Mutating a minibinder against a Cryptic loci regulator 2 domain protein

The target is the Cryptic loci regulator 2 N-terminal domain-containing protein of Aureobasidium pullulans, possibly just one domain of it.

Target sequence: MNIAPAPPAPQPPPVPQPQANQVVNIWLSNQNGSNGVGRVPNIVGYLQVLANHPMFAQFLGNLNKSFFDQYGLSFNFQDLPQGYTLWWKARRGNPTNQQGQVQGAFFVYGHPRGRFESASTFAVHVNSMRTGLNCVCRRC

Starting binder, a 68-residue helical minibinder: MEEFYRSPEGRRFERRFRRVLRDPRFADLRRHFEASIRAARDDPEEYRVVIAFYKDYERDNPELRALA

Predicted complex (target, then binder):
Amino acid sequence: MNIAPAPPAPQPPPVPQPQANQVVNIWLSNQNGSNGVGRVPNIVGYLQVLANHPMFAQFLGNLNKSFFDQYGLSFNFQDLPQGYTLWWKARRGNPTNQQGQVQGAFFVYGHPRGRFESASTFAVHVNSMRTGLNCVCRRC
Amino acid sequence: MEEFYRSPEGRRFERRFRRVLRDPRFADLRRHFEASIRAARDDPEEYRVVIAFYKDYERDNPELRALA
């Protein structure tokens, strides 16, 4: 006796999804050659962005983008070099973007000669650490 | 009234967050929080910025949410 199955109409198979882009994860805290000396802001109004604050990941994303734009490398930075810390300050007058978010700027402190005021300027210093080449960043 | 510039919502957050920050694991975070609140004490716009900034710590930190 043959049993003819009558399955429900099959769902179409899921469309295969492309794999996520592969990027190289980089822990800057493990890199040799950090010259960070732990300088921090000496005036009020700067908020330290600790590693578990969502703005820390936002800054690392900015650094990833800057590194790709400047050097063509797809890195996913996980942290900052030893002796460096991330800070944020709201712009004067506390302007907001169209989504109501307070606008401000990131600052990277730790370099003995001064702070970095953007991910793009800090990326130059990071690249010299990674490659061991003479640093041409604005602070060195 | 020395604290009338602080919103009731901000003051509720301060009480709750200070309770969470009593845990010694957060001593550095507590110190940064208290310094930031003191610096903003006379400016309602800066107070709002500081409160929003520290609320964001709770969003992504299970350790802080678990103590709240």

The site on the target comprises a loop running through V44, L47, L50 and H53, the helical residues P54 and M55, and a strand carrying W88 and A90. The binder faces it with its second and third helices. Structures and outcomes are all computed rather than measured, with each effect drawn from comparing predicted interfaces.

Each trial mutates the current lead, initially the starting binder, and is judged against it. Residues belong to the binder unless marked as the target's.

Trial 1. Q: N61, in a loop, hydrogen-bonds to the backbone of target N52. Is the N61F variant predicted to bind more strongly than the current lead?
A: No, more weakly, and it cannot be placed reliably. Phenylalanine has no polar group to make that bond, which probably matters.

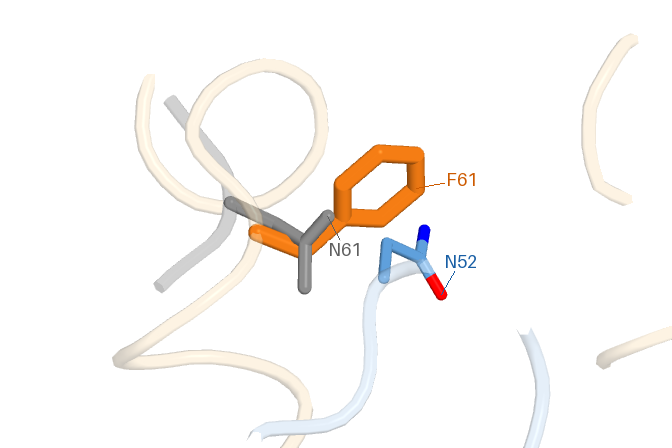
N61F overlaid on the earlier pose near target N52, with the old side chain gray, the new one orange and the target blue. Here and below, any dashes link polar atoms that lie close in one sampled model; some don't hold up in repeat predictions, and the text doesn't count them.

Trial 2. Q: S36 grazes target L47, and D56 rests against target H53 and P54. F53 nestles among target L47, V49, H53, M55 and W88, with a backbone hydrogen bond to that histidine. Are S36E, F53H and D56W together likely to make the binder stickier?
A: No, likely less sticky, with no dependable pose. A polar ring may suit the greasy pocket poorly, but the three effects cannot be separated.

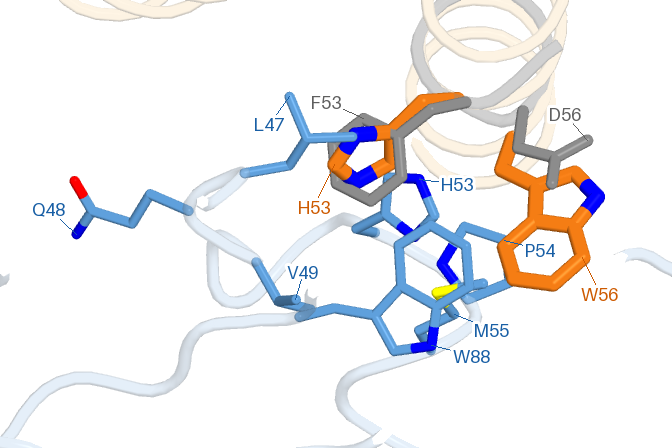
F53H and D56W overlaid on the earlier pose, with target L47, H53, P54, M55 and W88.

Trial 3. Q: F53 fills that pocket, and D60 touches target P54. Y57 lies along target L50, N52 and H53, hydrogen-bonding to the leucine's backbone. What verdict describes the predicted binding consequence of F53Y, Y57W and D60E?
A: Decline. The binder's position becomes uncertain. Both rings stay aromatic, so their exact shape and hydroxyl placement may matter, though D60E could contribute.

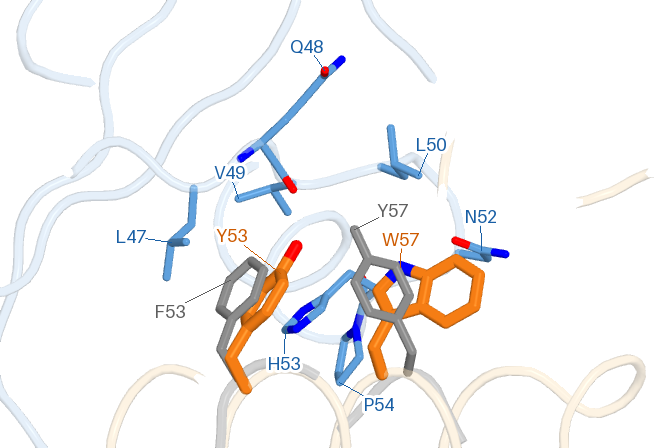
F53Y and Y57W overlaid on the earlier pose, with target L47, V49, L50, N52 and H53.

Trial 4. Q: V49, on the third helix, contacts target W88, A90 and V102. Does V49I make the modelled binder stickier?
A: Yes, stickier, and it becomes the current lead. I49 keeps those neighbours and also reaches target N94. Its extra carbon plausibly fills spare room on this mostly hydrophobic patch.

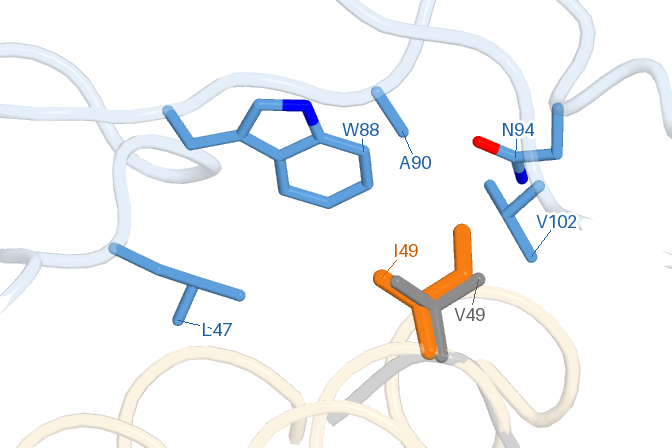
V49I beside target W88, A90, N94 and V102.

Trial 5. Q: Y57 bonds to the backbone of target L50 and covers target N52 and H53. Would Y57L be expected to disrupt binding?
A: Yes, predicted binding suffers. The binder sits differently, and L57 makes no lasting contact. Leucine presumably lacks both the reach and the hydroxyl needed here.

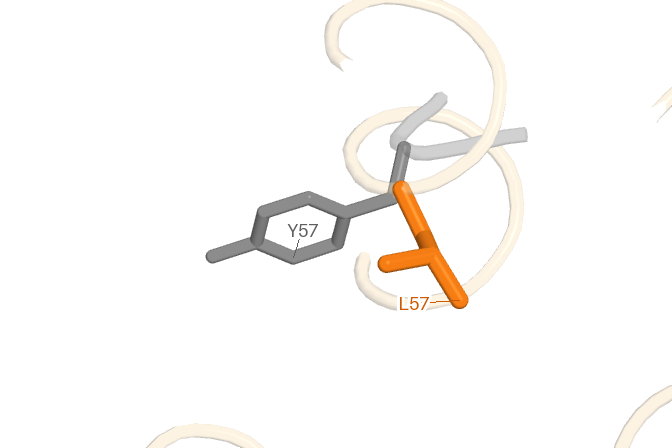
Y57L with the old binder overlaid on the new pose, and no target residue near enough to draw.

Trial 6. Q: R48 brushes target N94, T96 and V102, D56 meets target H53 and P54, and D60 meets the same proline. Is the R48K, D56E, D60V variant a stronger predicted binder?
A: No, weaker. K48 loses its light touch, while E56 and V60 keep the old partners. Such small contact changes leave the cause unclear.

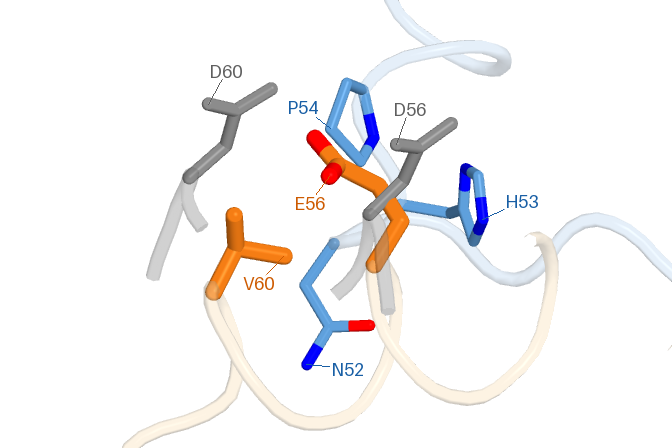
D56E and D60V beside target N52, H53 and P54.

Trial 7. Q: L29 leans on target L50, while S36 and E45 skim target L47 and N94 respectively. Are L29F, S36L and E45Q likely to make the binder stickier?
A: No, likely far less sticky, and no trustworthy pose emerges. Added bulk on the second helix or the lost charge could be responsible.

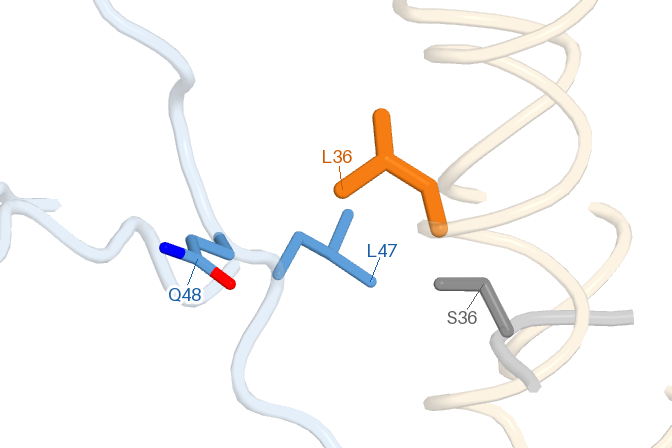
S36L beside target L47 and Q48.

Trial 8. Q: H32 hydrogen-bonds to target Q48 and touches target L50, E45 skims target N94, and Y57 bonds to the target loop's backbone. How, do H32D, E45S and Y57L affect predicted binding?
A: Decline, and a large one, with the placement uncertain. Y57L is unfavorable alone, and the other mutations may compound it.

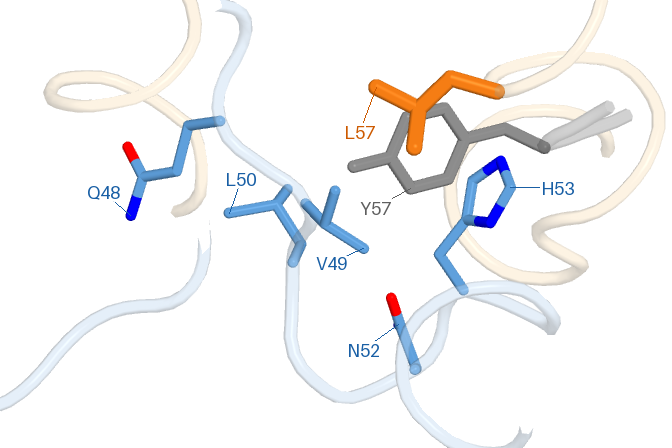
Y57L beside target L50, N52 and H53.

Trial 9. Q: D28 has no regular target partner, S36 grazes target L47, and D56 rests on target H53 and P54. Do D28E, S36H and D56G make the modelled binder stickier?
A: Yes, much stickier, and all three enter the current lead. H36 hydrogen-bonds to the backbones of target I43 and Y46 and presses against target I43 and L47. E28 brushes target Q48, and G56 only skims its old partners. D43 and E45 gain salt bridges to target R92, although L29 leaves target L50 and I49 leaves target W88. The new polar anchors probably outweigh these losses, but no single mutation can take the credit.

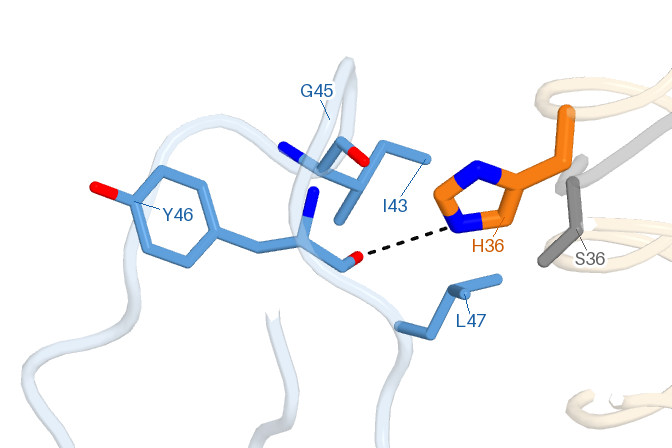
S36H beside target I43, G45, Y46 and L47.

Trial 10. Q: E45 forms a salt bridge with target R92 and bonds to the backbone of target G93. R48 has no steady partner, and G56 skims target H53 and P54. Would E45S, R48K and G56N disrupt modelled binding?
A: Yes, severely. The pose shifts, S45 merely grazes target N94, and K48 and N56 hold nothing. D43 also loses target R92, and H36 and F53 each lose a hydrogen bond. Removing the acid is a plausible cause, though it is not isolated.

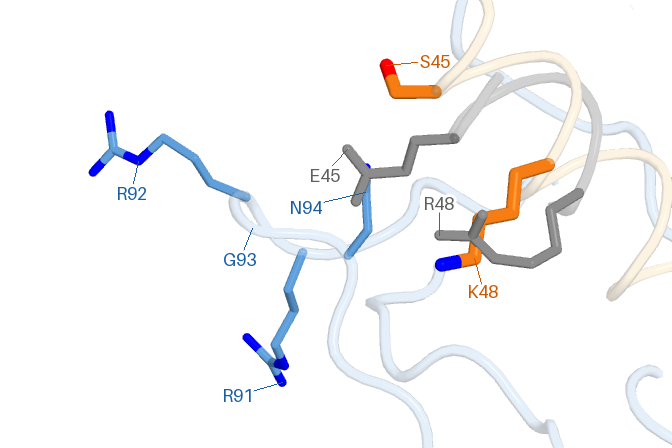
E45S and R48K near target R92, G93 and N94.

Trial 11. Q: H32 hydrogen-bonds to target Q48 and touches target W87. Is the H32N variant a stronger predicted binder than the current lead?
A: No, weaker. N32, E28 and L29 settle against target L50, and H36 gains a bond to the backbone of target Q48, but E45 lets go of target R92 and G93. That distant loss may outweigh the local gains.

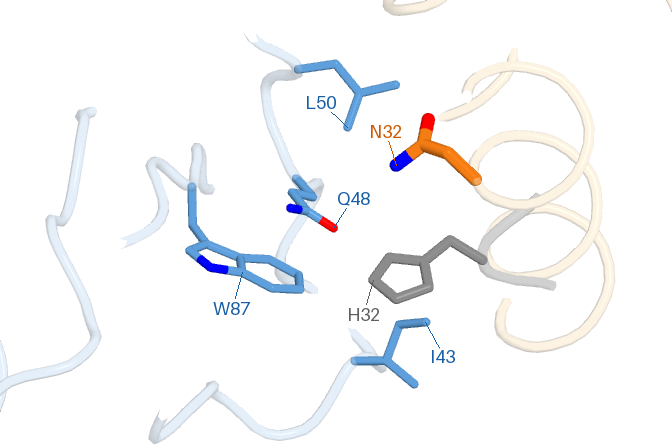
H32N with target I43, Q48, L50 and W87.

Trial 12. Q: E46 forms a salt bridge with target R92, R59 has no steady partner, and N61 rests against target N52. Are E46P, R59Y and N61D likely to make the binder stickier?
A: No, likely far less sticky. D61 hydrogen-bonds to target N52, but P46 and Y59 engage nothing, and D43 and E45 lose target R92 too. Proline removes a charge and may distort the start of the third helix.

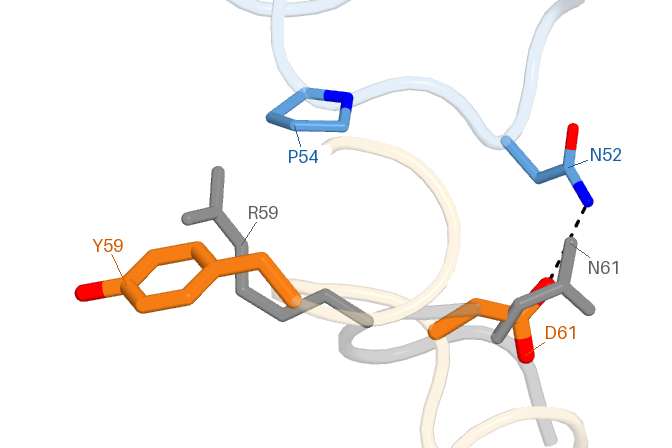
N61D and R59Y near target N52 and P54.

Trial 13. Q: H36 bonds to the backbones of target I43 and Y46, Y57 to those of target Q48 and L50, and F53 occupies the hydrophobic pocket. What word sums up the predicted effect of H36W, F53D and Y57G on binding?
A: Decline, a steep one, with no reliable pose. Burying a charge and stripping away the tyrosine ring are both likely costly, and tryptophan may crowd the loop.

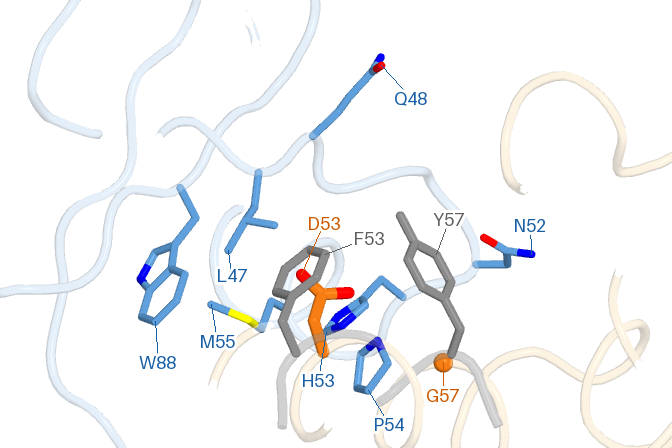
F53D and Y57G overlaid on the earlier pose, with target L47, N52, H53, M55 and W88.

Trial 14. Q: D42, in the loop before the third helix, makes no lasting target contact. Does D42N make the modelled binder stickier?
A: No, much less sticky. N42 touches nothing either. E28, L29 and H32 gain contact with target L50, while F53 and Y57 lose hydrogen bonds to the target loop and Y54 leaves target L47. Local contacts do not explain these distant changes.

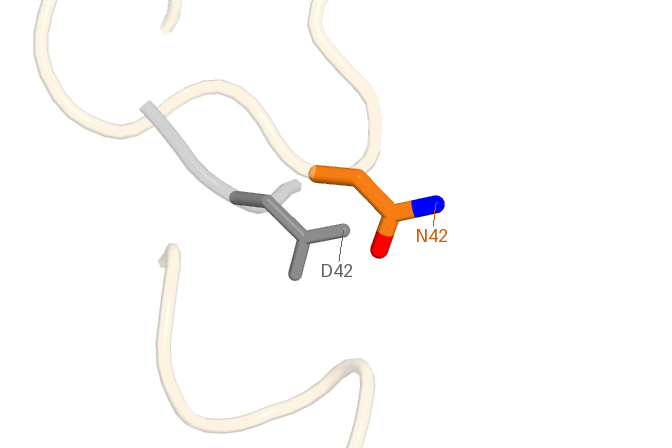
D42N, with no target residue near enough to draw.

Trial 15. Q: E46 pairs with target R92, F53 sits among target L47, V49, H53 and M55, and R59 lacks a partner. Would E46L, F53S and R59I be expected to disrupt binding?
A: Yes, badly, and the pose becomes uncertain. Serine probably leaves the pocket empty, while leucine cannot form the salt bridge.

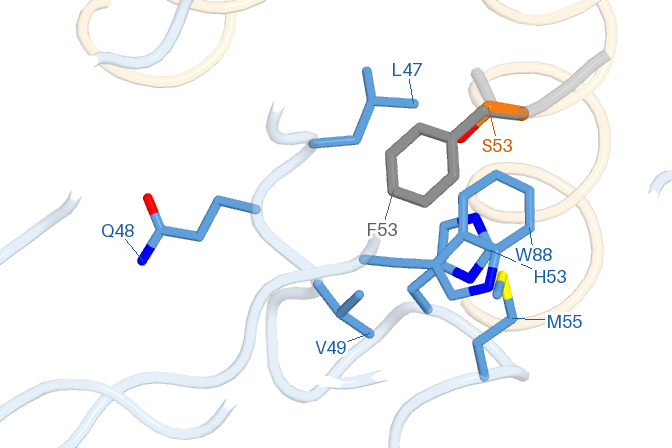
F53S overlaid on the earlier pose, with target L47, V49, H53, M55 and W88.

Trial 16. Q: V20, on the first helix, and D60 have no steady target partners, while H32 contacts target Q48 and W87. Is the V20A, H32N, D60A variant a stronger predicted binder?
A: Yes, stronger, and it becomes the current lead. N32, E28 and L29 gather on target L50, A60 meets target P54, and Y54 leaves target L47. A20 stays clear of the target. Since H32N alone is unfavorable, one or both alanines appear to matter, and this time E45 keeps hold of target R92.

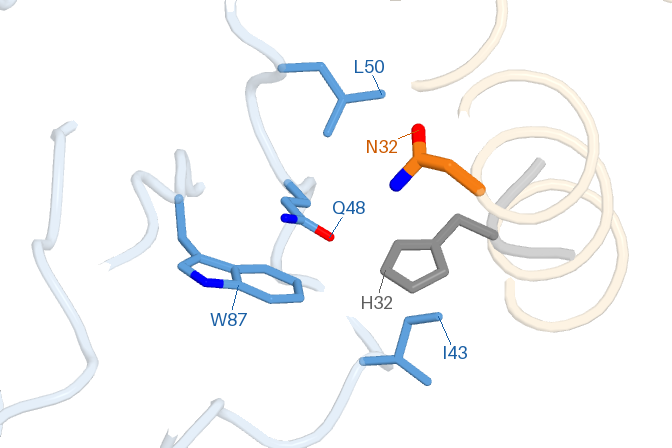
H32N with target I43, Q48, L50 and W87.

Trial 17. Q: D42 still has no regular target contact. Is D42N likely to make this current lead stickier?
A: No, likely about unchanged, so it is not kept. N42 again touches nothing. The contrast with trial 14 suggests that its effect depends on the rest of the binder.

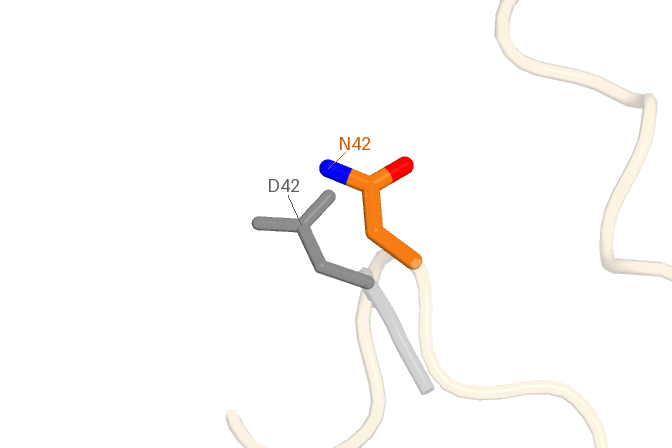
D42N, with no target residue close enough to show.

Trial 18. Q: E28 rests on target L50, E46 pairs with target R92, and I49 contacts target A90. What do E28L, E46I and I49M do to predicted binding?
A: Decline. L28 keeps its partner, and M49 additionally reaches target L47, W88 and V102. However, I46 engages nothing, and D43 and E45 lose target R92. The wider hydrophobic contact apparently cannot repay the lost salt bridges.

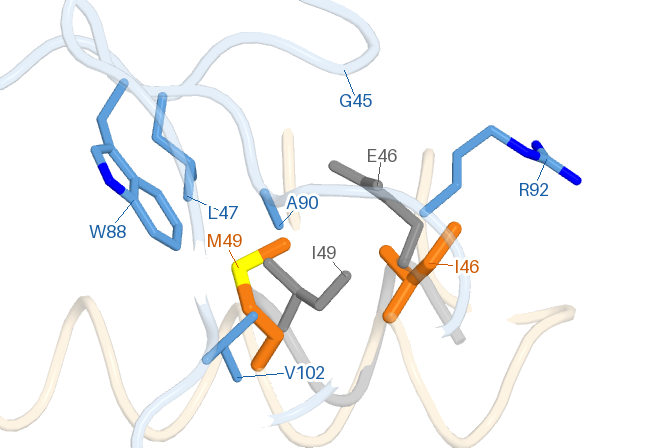
I49M and E46I with target L47, W88, A90, R92 and V102.

Trial 19. Q: F53 is enclosed by target L47, V49, H53, M55 and W88. Does F53M make the modelled binder stickier?
A: No, far less sticky, with no convincing pose. Methionine is hydrophobic too, so the pocket seems to need phenylalanine's flat, rigid ring.

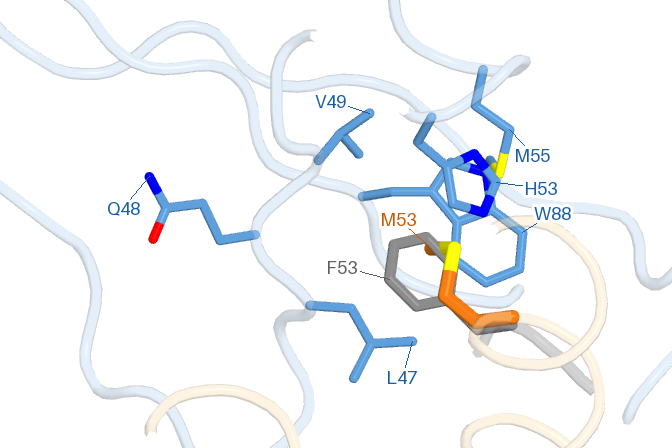
F53M with target L47, V49, H53, M55 and W88.

The best design comes from trial 16 and carries V20A, D28E, H32N, S36H, V49I, D56G and D60A. It is predicted to bind far better than the starting binder, with a confidently modelled interface.

Final sequence: MEEFYRSPEGRRFERRFRRALRDPRFAELRRNFEAHIRAARDDPEEYRIVIAFYKGYERANPELRALA

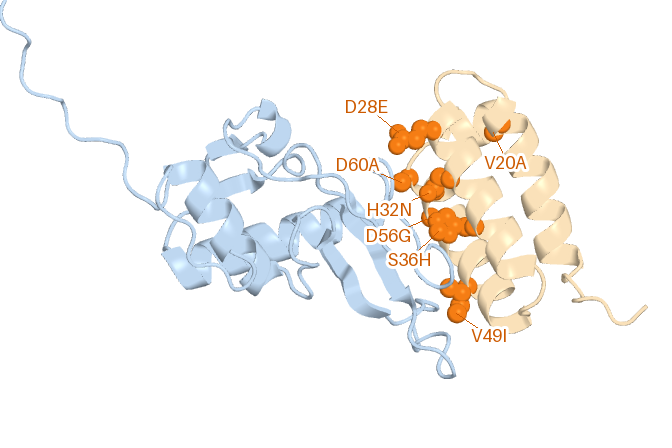
The whole final complex, with the target pale blue, the binder pale orange and the mutated side chains as orange spheres.

The predictions favor a hydrophobic centre ringed by polar anchors. F53 fills the pocket formed by target L47, V49, H53, M55 and W88, and every variant replacing it fares worse. Y57 and N61 supply hydrogen bonds to the backbones of target L50 and N52, while isoleucine does better than valine at position 49, beside target A90.

Around this centre, the models favor acidic D43, E45 and E46 facing target R92, and H36 bonding to the backbone of target Y46. E28, L29 and N32 against target L50, and small residues at 56 and 60, also feature, though they are supported only in combination. The changes to avoid are replacing F53 or Y57, putting a bulky hydrophobic ring at 61, and trading away the acids around target R92.